Target, Caenorhabditis briggsae protein CBG26759: MRPWFLLLLFIVAFSIANAQNEEYRKMTMWIIERQLFWLKVAIKENNYPQIVRLFNFKGAENVTGVIEEYKNVEFHVKTLEFRSTIRKNLIEGYLNTVNLLTKERRQYAVFLQRSAKSTTDWQIWMRLMSGPLDRTTPSPKI

Starting antibody Fv: VH: EVQLVESGGGLVQPGGSLRLSCAASGFTIEEYAIHWVRQAPGKGLEWVAAIGNGFGSTYYADSVKGRFTISADTSKNTAYLQMNSLRAEDTAVYYCSREGPHGYFGVWGQGTLVTVSS VL: DIQMTQSPSSLSASVGDRVTITCRASQDIYKSLAWYQQKPGKAPKLLIYSASKLQSGVPSRFSGSRSGTDFTLTISSLQPEDFATYYCQQSSYYPPTFGQGTKVEIK

Predicted complex (target, then binder):
């Protein structure tokens, strides 16, 4: 008797925790989709000031480098993986991409930091994951 | 000029279906997030559904999940809200709007009235 | 969902009065809060975005401020055309949510 009801309690608690994690994932996905969308619009329009507002360069502002790295890139957000959703000011994840001209596939570590500089309240930066780097144009100081 | 125009509202019986249209001009609808927001008579604003953010993702309020479907037709530059299994509480003016960079609704249509009544 | 609680639900004021409307978020939404004005029979119109930034074409008598999860819309000198219902809306998290509205009546 005691083992059955303990197992049932665990199953119910596990299901509740998974539902809460899925809600945090959905909320976080919404933020990342909006950030990537507005970054793509700014790149398409060559809107240098807006790219500076949306992108965290971590150093010298190489806007041309950001445009060249991402202008022909398709972001595969449906395969996005998150590391954690419990941080209020930082979102971390992994994002797959395809270059629409070369068909090259890449994976980036993605970081969104809350920032007063940004029109979206966030700045994004991306770091190419380990692998062959000879075919990549690096994002500035990432 | 950026504009949105809703159409397709009308009187429908409970359990019925209706399809709303949101025709866009001045921008390409599939490149932006389009939202439906409704307002029951004498009541406040309620978010209903969204499509887009350039990724084709769809989002729904819990009150309409499984009954409503948001879609877009790029050849017509038009978003749609297919409403099935309509209920009296779905009676409202339905607005479409375009999301801005902070998730704000800067562009609205003038709305289309849906009345669900026997 | 993030609940947005507006107060007051309605108010009456005279032309020239300073009017203040408040909106409280049920959790931290940073500065991702907009204010809308809606006149009868019309679509909402964006007034304030990012808590305190004035939308283009909106009169400067409108302003917004933030203190933690408390947000304020202020009309510094109420005009006859400001008769309307005002809504706050958070956009920090899915789903976007609105306050219940504040009806401003001009005496």
């Amino acid at each position: 008797m005691r083992p059955w009801f303990l197992l049932l309690l665990f199953i119910v608690a596990f299901s509740i925790a998974n539902a809460q994690n899925e809600e945090y994932r959905k909320m976080t996905m919404w933020i990342i989709e909006r950030q990537l969308f507005w970054l793509k619009v700014a790149i398409k329009e060559n809107n240098y000031p807006q790219i500076v507002r949306l992108f965290n360069f971590k150093g010298a502002e190489n806007v041309t480098g950001v445009i060249e790295e991402y202008k022909n890139v398709e972001f595969h957000v449906k395969t996005l993986e998150f590391r954690s959703t419990i941080r209020k000011n930082l979102i971390e994840g992994y994002l797959n991409t395809v270059n629409l001209l070369t068909k090259e596939r890449r994976q980036y570590a993605v970081f969104l930091q809350r920032s007063a500089k940004s029109t979206t309240d966030w700045q994004i930066w991306m770091r190419l994951m380990s692998g062959p780097l000879d075919r990549t144009t690096p994002s500035p100081k990432i | 000029e950026v504009q949105l125009v809703e159409s397709g509202g009308g009187l429908v019986q409970p359990g019925g279906s209706l399809r709303l249209s949101c025709a866009a001009s001045g921008f390409t609808i599939e490149e932006y997030a389009i939202h439906w927001v409704r307002q029951a008579p004498g009541k406040g604003l309620e978010w209903v559904a969204a499509i887009g953010n350039g990724f084709g993702s769809t989002y729904y309020a819990d009150s309409v999940k499984g009954r409503f479907t948001i879609s877009a037709d790029t050849s017509k530059n038009t978003a749609y809200l297919q409403m099935n299994s309509l209920r009296a509480e779905d009676t409202a003016v339905y607005y479409c709007s375009r999301e801005g960079p902070h998730g704000y609704f800067g562009v609205w249509g003038q709305g289309t009235l849906v009345t669900v009544s026997s | 969902d993030i609940q947005m609680t507006q107060s007051p639900s309605s108010l009456s004021a005279s032309v020239g009065d300073r009017v203040t409307i408040t909106c409280r978020a049920s959790q931290d939404i940073y500065k991702s809060l907009a204010w809308y004005q809606q006149k009868p029979g019309k679509a909402p119109k964006l007034l304030i975005y990012s808590a305190s930034k004035l939308q283009s074409g909106v009169p400067s008598r409108f302003s917004g401020s933030r203190s933690g999860t408390d947000f304020t819309l202020t009309i510094s000198s109420l005009q006859p055309e400001d008769f309307a219902t005002y809504y706050c809306q958070q956009s920090s998290y899915y789903p976007p949510t609105f306050g219940q509205g504040t009806k401003v009546e001009i005496k």

The site combines a helical face, including Trp30, Glu33, Arg34, Phe37 and Trp38, with a strand and loop segment from Arg114 to Trp122. Antibody residues are marked HC (heavy chain) or LC (light chain) and numbered sequentially along each chain; unmarked residues belong to the target. All structures and binding changes are computational predictions, unconfirmed by measurement. Each variant is compared with the parent sequence, the best design up to that point.

## Variant 1

HC E31R + HC G100D + LC Y94L alters a salt bridge to Lys44, a backbone hydrogen bond to Trp38 and packing on Trp30, respectively. Predicted affinity increases, and all three substitutions are carried forward. HC Arg31 pairs with Glu45 and lies against Phe37 and Val41, LC Leu94 meets Lys26 and Met27, and HC Asp100 has no stable contact. Arginine's long, charged side chain may suit this mixed surface, but its contribution is not isolated.

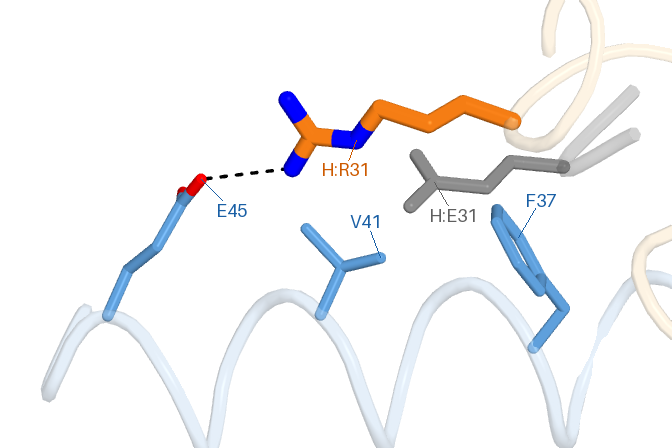
HC E31R (old binder superposed on the new pose) with Phe37, Val41 and Glu45; the old side chain is gray, the new one orange and target residues blue. Throughout, dashed lines are the polar contacts of just the one model drawn; the text follows the consensus of the predictions, so the two can differ.

## Variant 2

HC P101I replaces a CDR-H3 proline resting on Trp38. The substitution is predicted to improve binding and is retained. Isoleucine keeps that contact and reaches Thr119 and Thr120, so it may help bridge helix and loop.

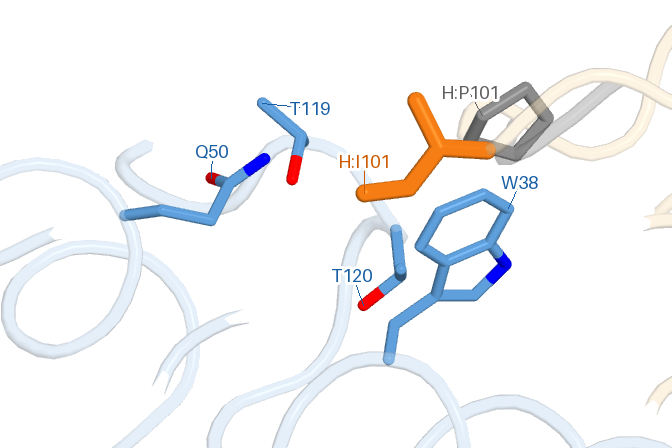
HC P101I with Trp38, Gln50, Thr119 and Thr120.

## Variant 3

HC Y32I + LC Y30Q removes two tyrosines: the first contacts Trp38, while the second covers Arg114 and Asp121 and hydrogen-bonds to the Ala116 backbone. Predicted affinity decreases, so the parent sequence stands. HC Ile32 shifts to Phe37, LC Gln30 keeps only Arg114, and salt bridges to Glu45 and Arg114 disappear. Either lost ring could be responsible.

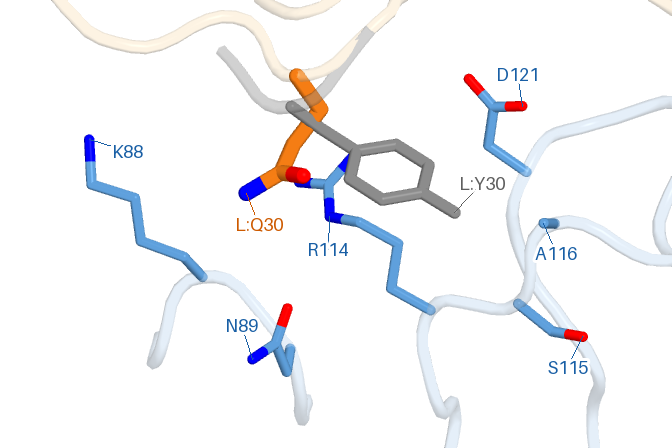
LC Y30Q with Arg114, Ala116 and Asp121.

## Variant 4

HC A33I enlarges a CDR-H1 residue that touches Trp30. By the model, this variant is more likely to bind, and it becomes the parent sequence. Isoleucine packs against Arg34, Phe37 and Trp38, probably filling nonpolar space that alanine leaves empty.

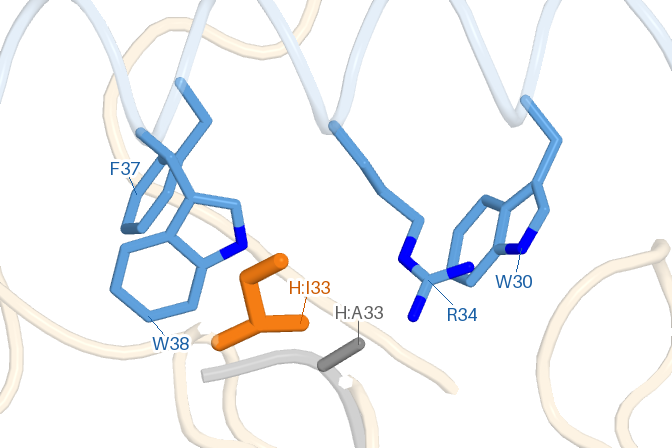
HC A33I with Trp30, Arg34, Phe37 and Trp38.

## Variant 5

HC I33W + HC Y59I + LC K31Y changes that isoleucine, a tyrosine that packs on Trp30 and hydrogen-bonds to Glu33, and a lysine paired with Asp121. The combination is predicted to impair binding severely and is discarded. No reliable pose emerges, so new contacts cannot be assigned. Crowding by tryptophan and loss of the polar pairings are both plausible causes.

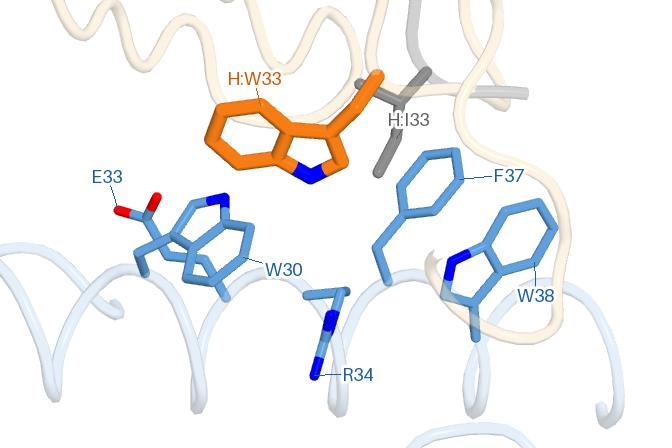
HC I33W with Trp30, Glu33, Arg34, Phe37 and Trp38.

## Variant 6

HC E30D shortens an acidic residue paired with Lys44. Predicted affinity is essentially unchanged, and glutamate stays. Aspartate forms the same salt bridge, suggesting that either length suffices.

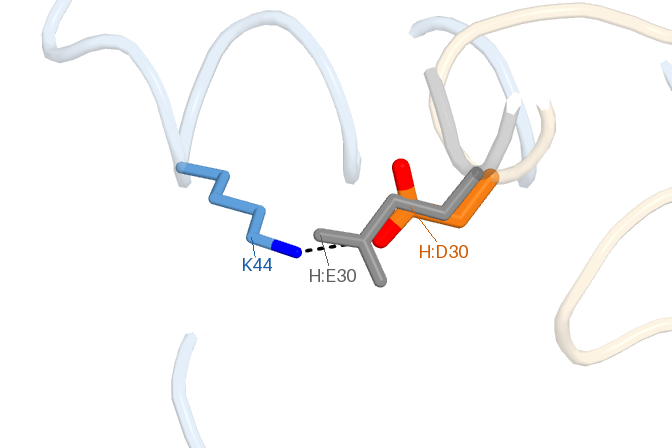
HC E30D with Lys44.

## Variant 7

In HC G56K + LC S92A + LC Y93L, the glycine backbone originally bonds to Glu33 and the serine grazes Trp30, Ile31 and Arg34. The tyrosine lies on Met27 and Ile31 and hydrogen-bonds to Arg114. The variant is much less likely to bind, by the model, and is dropped. HC Lys56 pairs with Glu74 and LC Leu93 keeps the nonpolar contacts, but LC Ala92 only brushes Ile31. Lost hydrogen bonds to Glu33 and Arg114, with reduced packing on Trp30, may outweigh the new salt bridge.

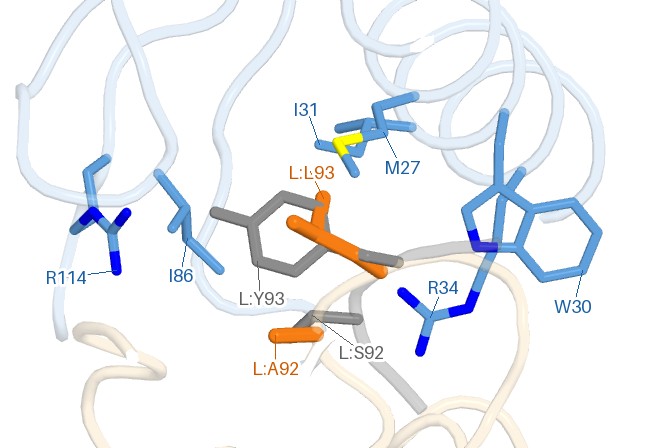
LC Y93L + LC S92A with Met27, Trp30, Ile31, Arg34 and Arg114.

## Variant 8

HC D100W puts a large ring in place of an aspartate with only marginal contact to Trp38. It is predicted to impair binding and is not kept. Tryptophan finds no steady partner, and the salt bridge from LC Lys31 to Asp121 is lost, perhaps because the added bulk disturbs neighboring loops.

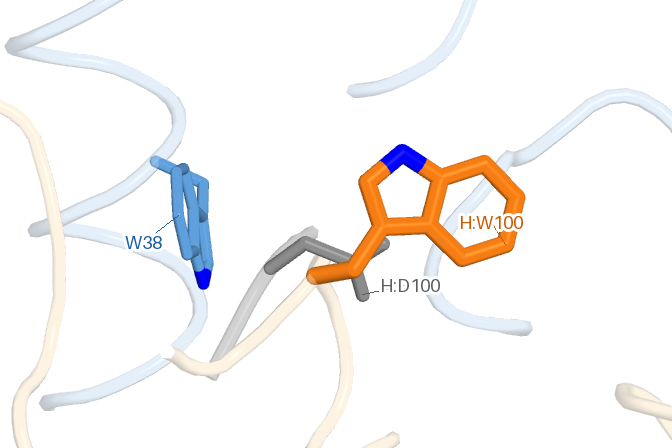
HC D100W with Trp38.

## Variant 9

HC G103L + LC L94Y replaces a glycine grazing Arg34 and restores tyrosine where leucine now rests on Trp30. Predicted affinity increases, and both enter the parent sequence. HC Leu103 reaches Thr120, LC Tyr94 spans Lys26, Met27 and Trp30, and CDR-H2 gains backbone hydrogen bonds to Lys26 and Glu33. Broader coverage probably helps, although tyrosine is not shown to be superior by itself: its removal is part of the predicted gain in variant 1.

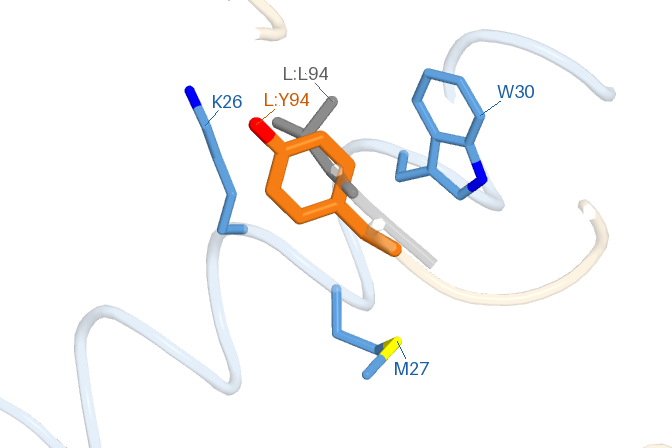
LC L94Y with Lys26, Met27 and Trp30.

## Variant 10

HC D100N neutralizes the aspartate at the edge of Trp38. Predicted binding is about the same, so the parent sequence remains. Asparagine is equally peripheral, suggesting that charge matters little here.

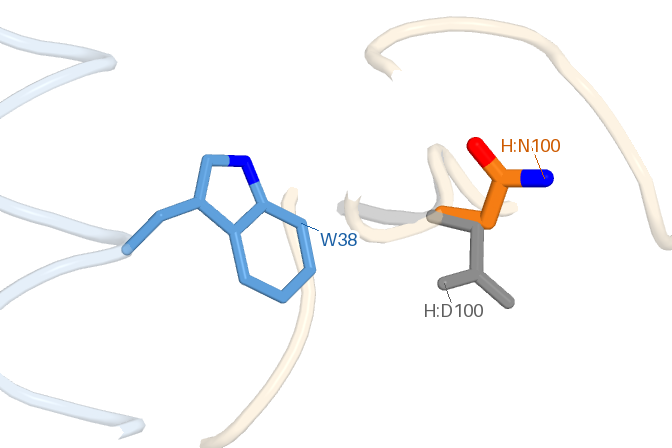
HC D100N with Trp38.

## Variant 11

LC D28L + LC S91Y + LC Y94H changes an aspartate paired with Arg114, a serine hydrogen-bonded to Trp30 and Arg34, and the tyrosine spanning Lys26, Met27 and Trp30. Predicted affinity decreases sharply, and none is adopted. LC Leu28 has no lasting contact, LC Tyr91 retains only its backbone bond to Arg34, and LC His94 touches only Trp30. These losses probably add up.

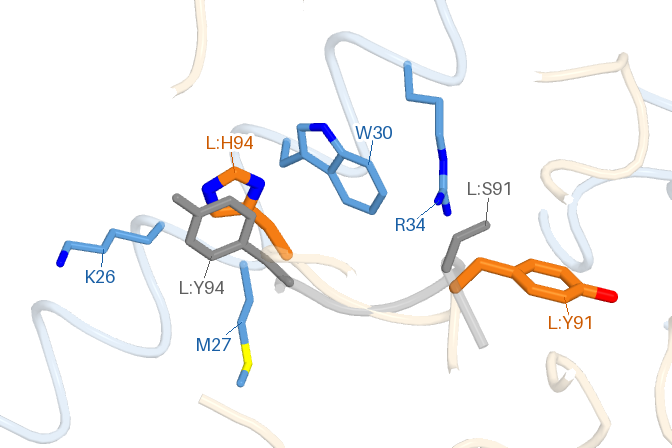
LC Y94H + LC S91Y with Lys26, Met27, Trp30 and Arg34.

## Variant 12

LC Y93D + LC Y94D makes two CDR-L3 tyrosines acidic. The first contacts Met27, Ile31, Ile86, Arg114 and Trp122; the second contacts Lys26, Met27 and Trp30. By the model, the variant is less likely to bind, and it is set aside. LC Asp93 keeps only Met27 and LC Asp94 only Trp30. Short carboxylates appear ill suited to this largely hydrophobic patch, despite its basic neighbors.

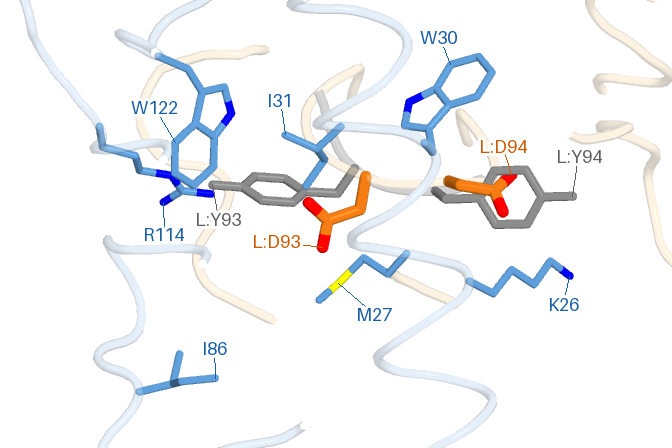
LC Y93D + LC Y94D with Lys26, Met27, Trp30, Ile31, Ile86, Arg114 and Trp122.

## Variant 13

HC E30R + HC N53K + HC Y59K introduces three positive charges. The first two original residues skim Phe37; the tyrosine packs on Lys26 and Trp30 and hydrogen-bonds to Glu33 and the Met29 backbone. The set is predicted to impair binding and is rejected. HC Lys59 pairs with Glu33 and keeps Trp30 but loses Lys26 and Met29, while HC Lys53 stays peripheral. HC Arg30 approaches Lys44, so repulsion may compound the loss of the ring.

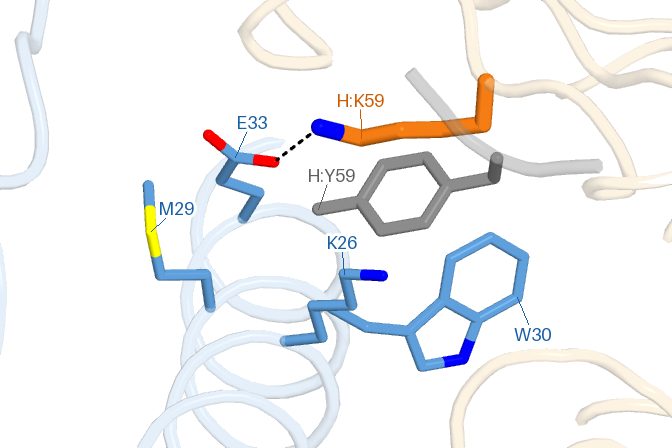
HC Y59K with Lys26, Met29, Trp30 and Glu33.

## Variant 14

HC I101P restores proline where isoleucine contacts Trp38 and Gln50 and bonds through its backbone to Thr119. Predicted affinity hardly changes, and isoleucine stays. Proline keeps the Trp38 and Thr119 interactions. Isoleucine's earlier advantage thus seems context-dependent, possibly because HC Leu103 now covers Thr120.

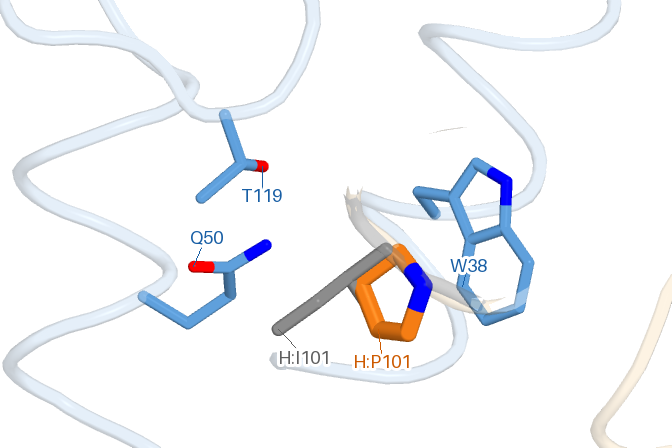
HC I101P with Trp38, Gln50 and Thr119.

## Variant 15

HC G54R + LC Y30F + LC Y94K alters a glycine grazing Glu33, the tyrosine lying along Arg114, Ser115, Ala116 and Asp121, and the tyrosine over Lys26, Met27 and Trp30. Predicted affinity decreases, leaving the parent sequence in place. LC Phe30 preserves the packing but lacks the hydroxyl that bonds to the Ala116 backbone. HC Arg54 reaches Phe37 near the like-charged Lys44, LC Lys94 keeps only Trp30, and CDR-H2 loses backbone bonds to Glu33. Any of these could contribute.

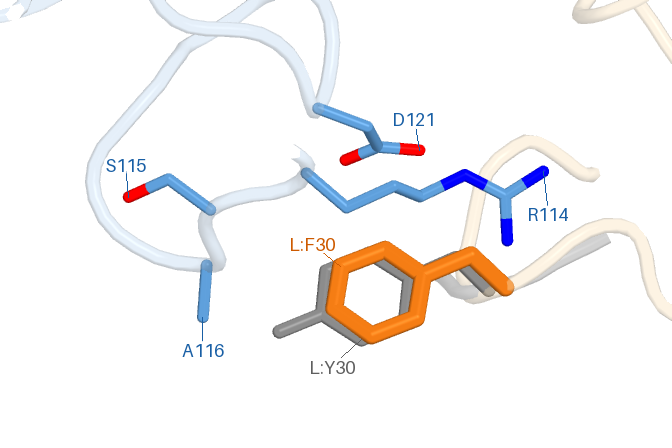
LC Y30F with Arg114, Ser115, Ala116 and Asp121.

## Variant 16

LC Y93E replaces the tyrosine that packs on Met27, Ile31, Ile86 and Trp122 and hydrogen-bonds to Arg114. This single substitution is predicted to impair binding and is not retained. Glutamate touches only Met27 and forms no salt bridge with Arg114. Together with the leucine and aspartate variants, this suggests that the position needs both tyrosine's packing and its hydrogen bond.

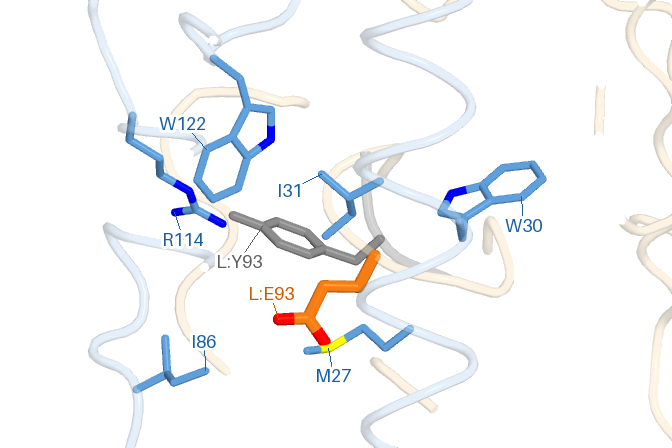
LC Y93E with Met27, Ile31, Ile86, Arg114 and Trp122.

## Final design and target preferences

Variant 9 is the best overall, with a confidently modelled interface and much higher predicted affinity than the starting antibody. It carries HC E31R + HC A33I + HC G100D + HC P101I + HC G103L, and its light chain matches the original.

Final sequence: VH: EVQLVESGGGLVQPGGSLRLSCAASGFTIERYIIHWVRQAPGKGLEWVAAIGNGFGSTYYADSVKGRFTISADTSKNTAYLQMNSLRAEDTAVYYCSREDIHLYFGVWGQGTLVTVSS VL: DIQMTQSPSSLSASVGDRVTITCRASQDIYKSLAWYQQKPGKAPKLLIYSASKLQSGVPSRFSGSRSGTDFTLTISSLQPEDFATYYCQQSSYYPPTFGQGTKVEIK

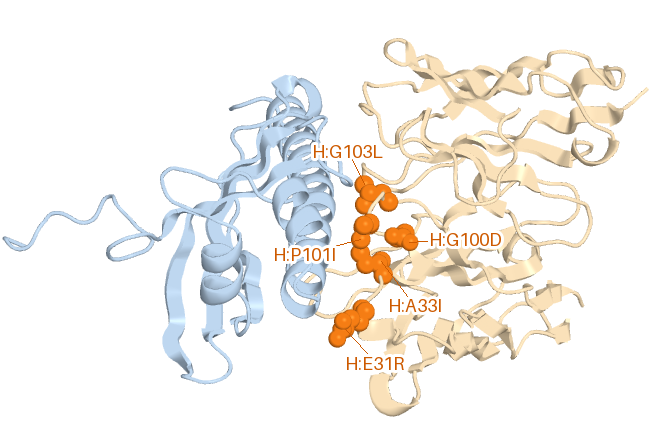
The final complex, with the target pale blue, the binder pale orange and side chains that differ from the start as orange spheres.

The predictions favor broad nonpolar coverage of the helical face, edged by hydrogen bonds. The clearest preferences are isoleucine at HC 33, against Arg34, Phe37 and Trp38, and tyrosine at LC 93, between the Met27/Ile31 patch and Arg114. Combined substitutions also support tyrosines at HC 59 and LC 94 around Trp30, tyrosine at LC 30 along the loop, and leucine at HC 103 against Thr120. The favored design pairs HC Arg31 with Glu45, HC Glu99 with Arg34, LC Asp28 with Arg114 and LC Lys31 with Asp121, and keeps HC Gly56 and LC Ser91 as small hydrogen-bonding residues.

The model tolerates either acid at HC 30, aspartate or asparagine at HC 100, and isoleucine or proline at HC 101 in the final background. It disfavors tryptophan at HC 100 and charged replacements for the interface tyrosines. Tryptophan at HC 33 and further positive charge near Lys44 also warrant caution, although neither is tested alone.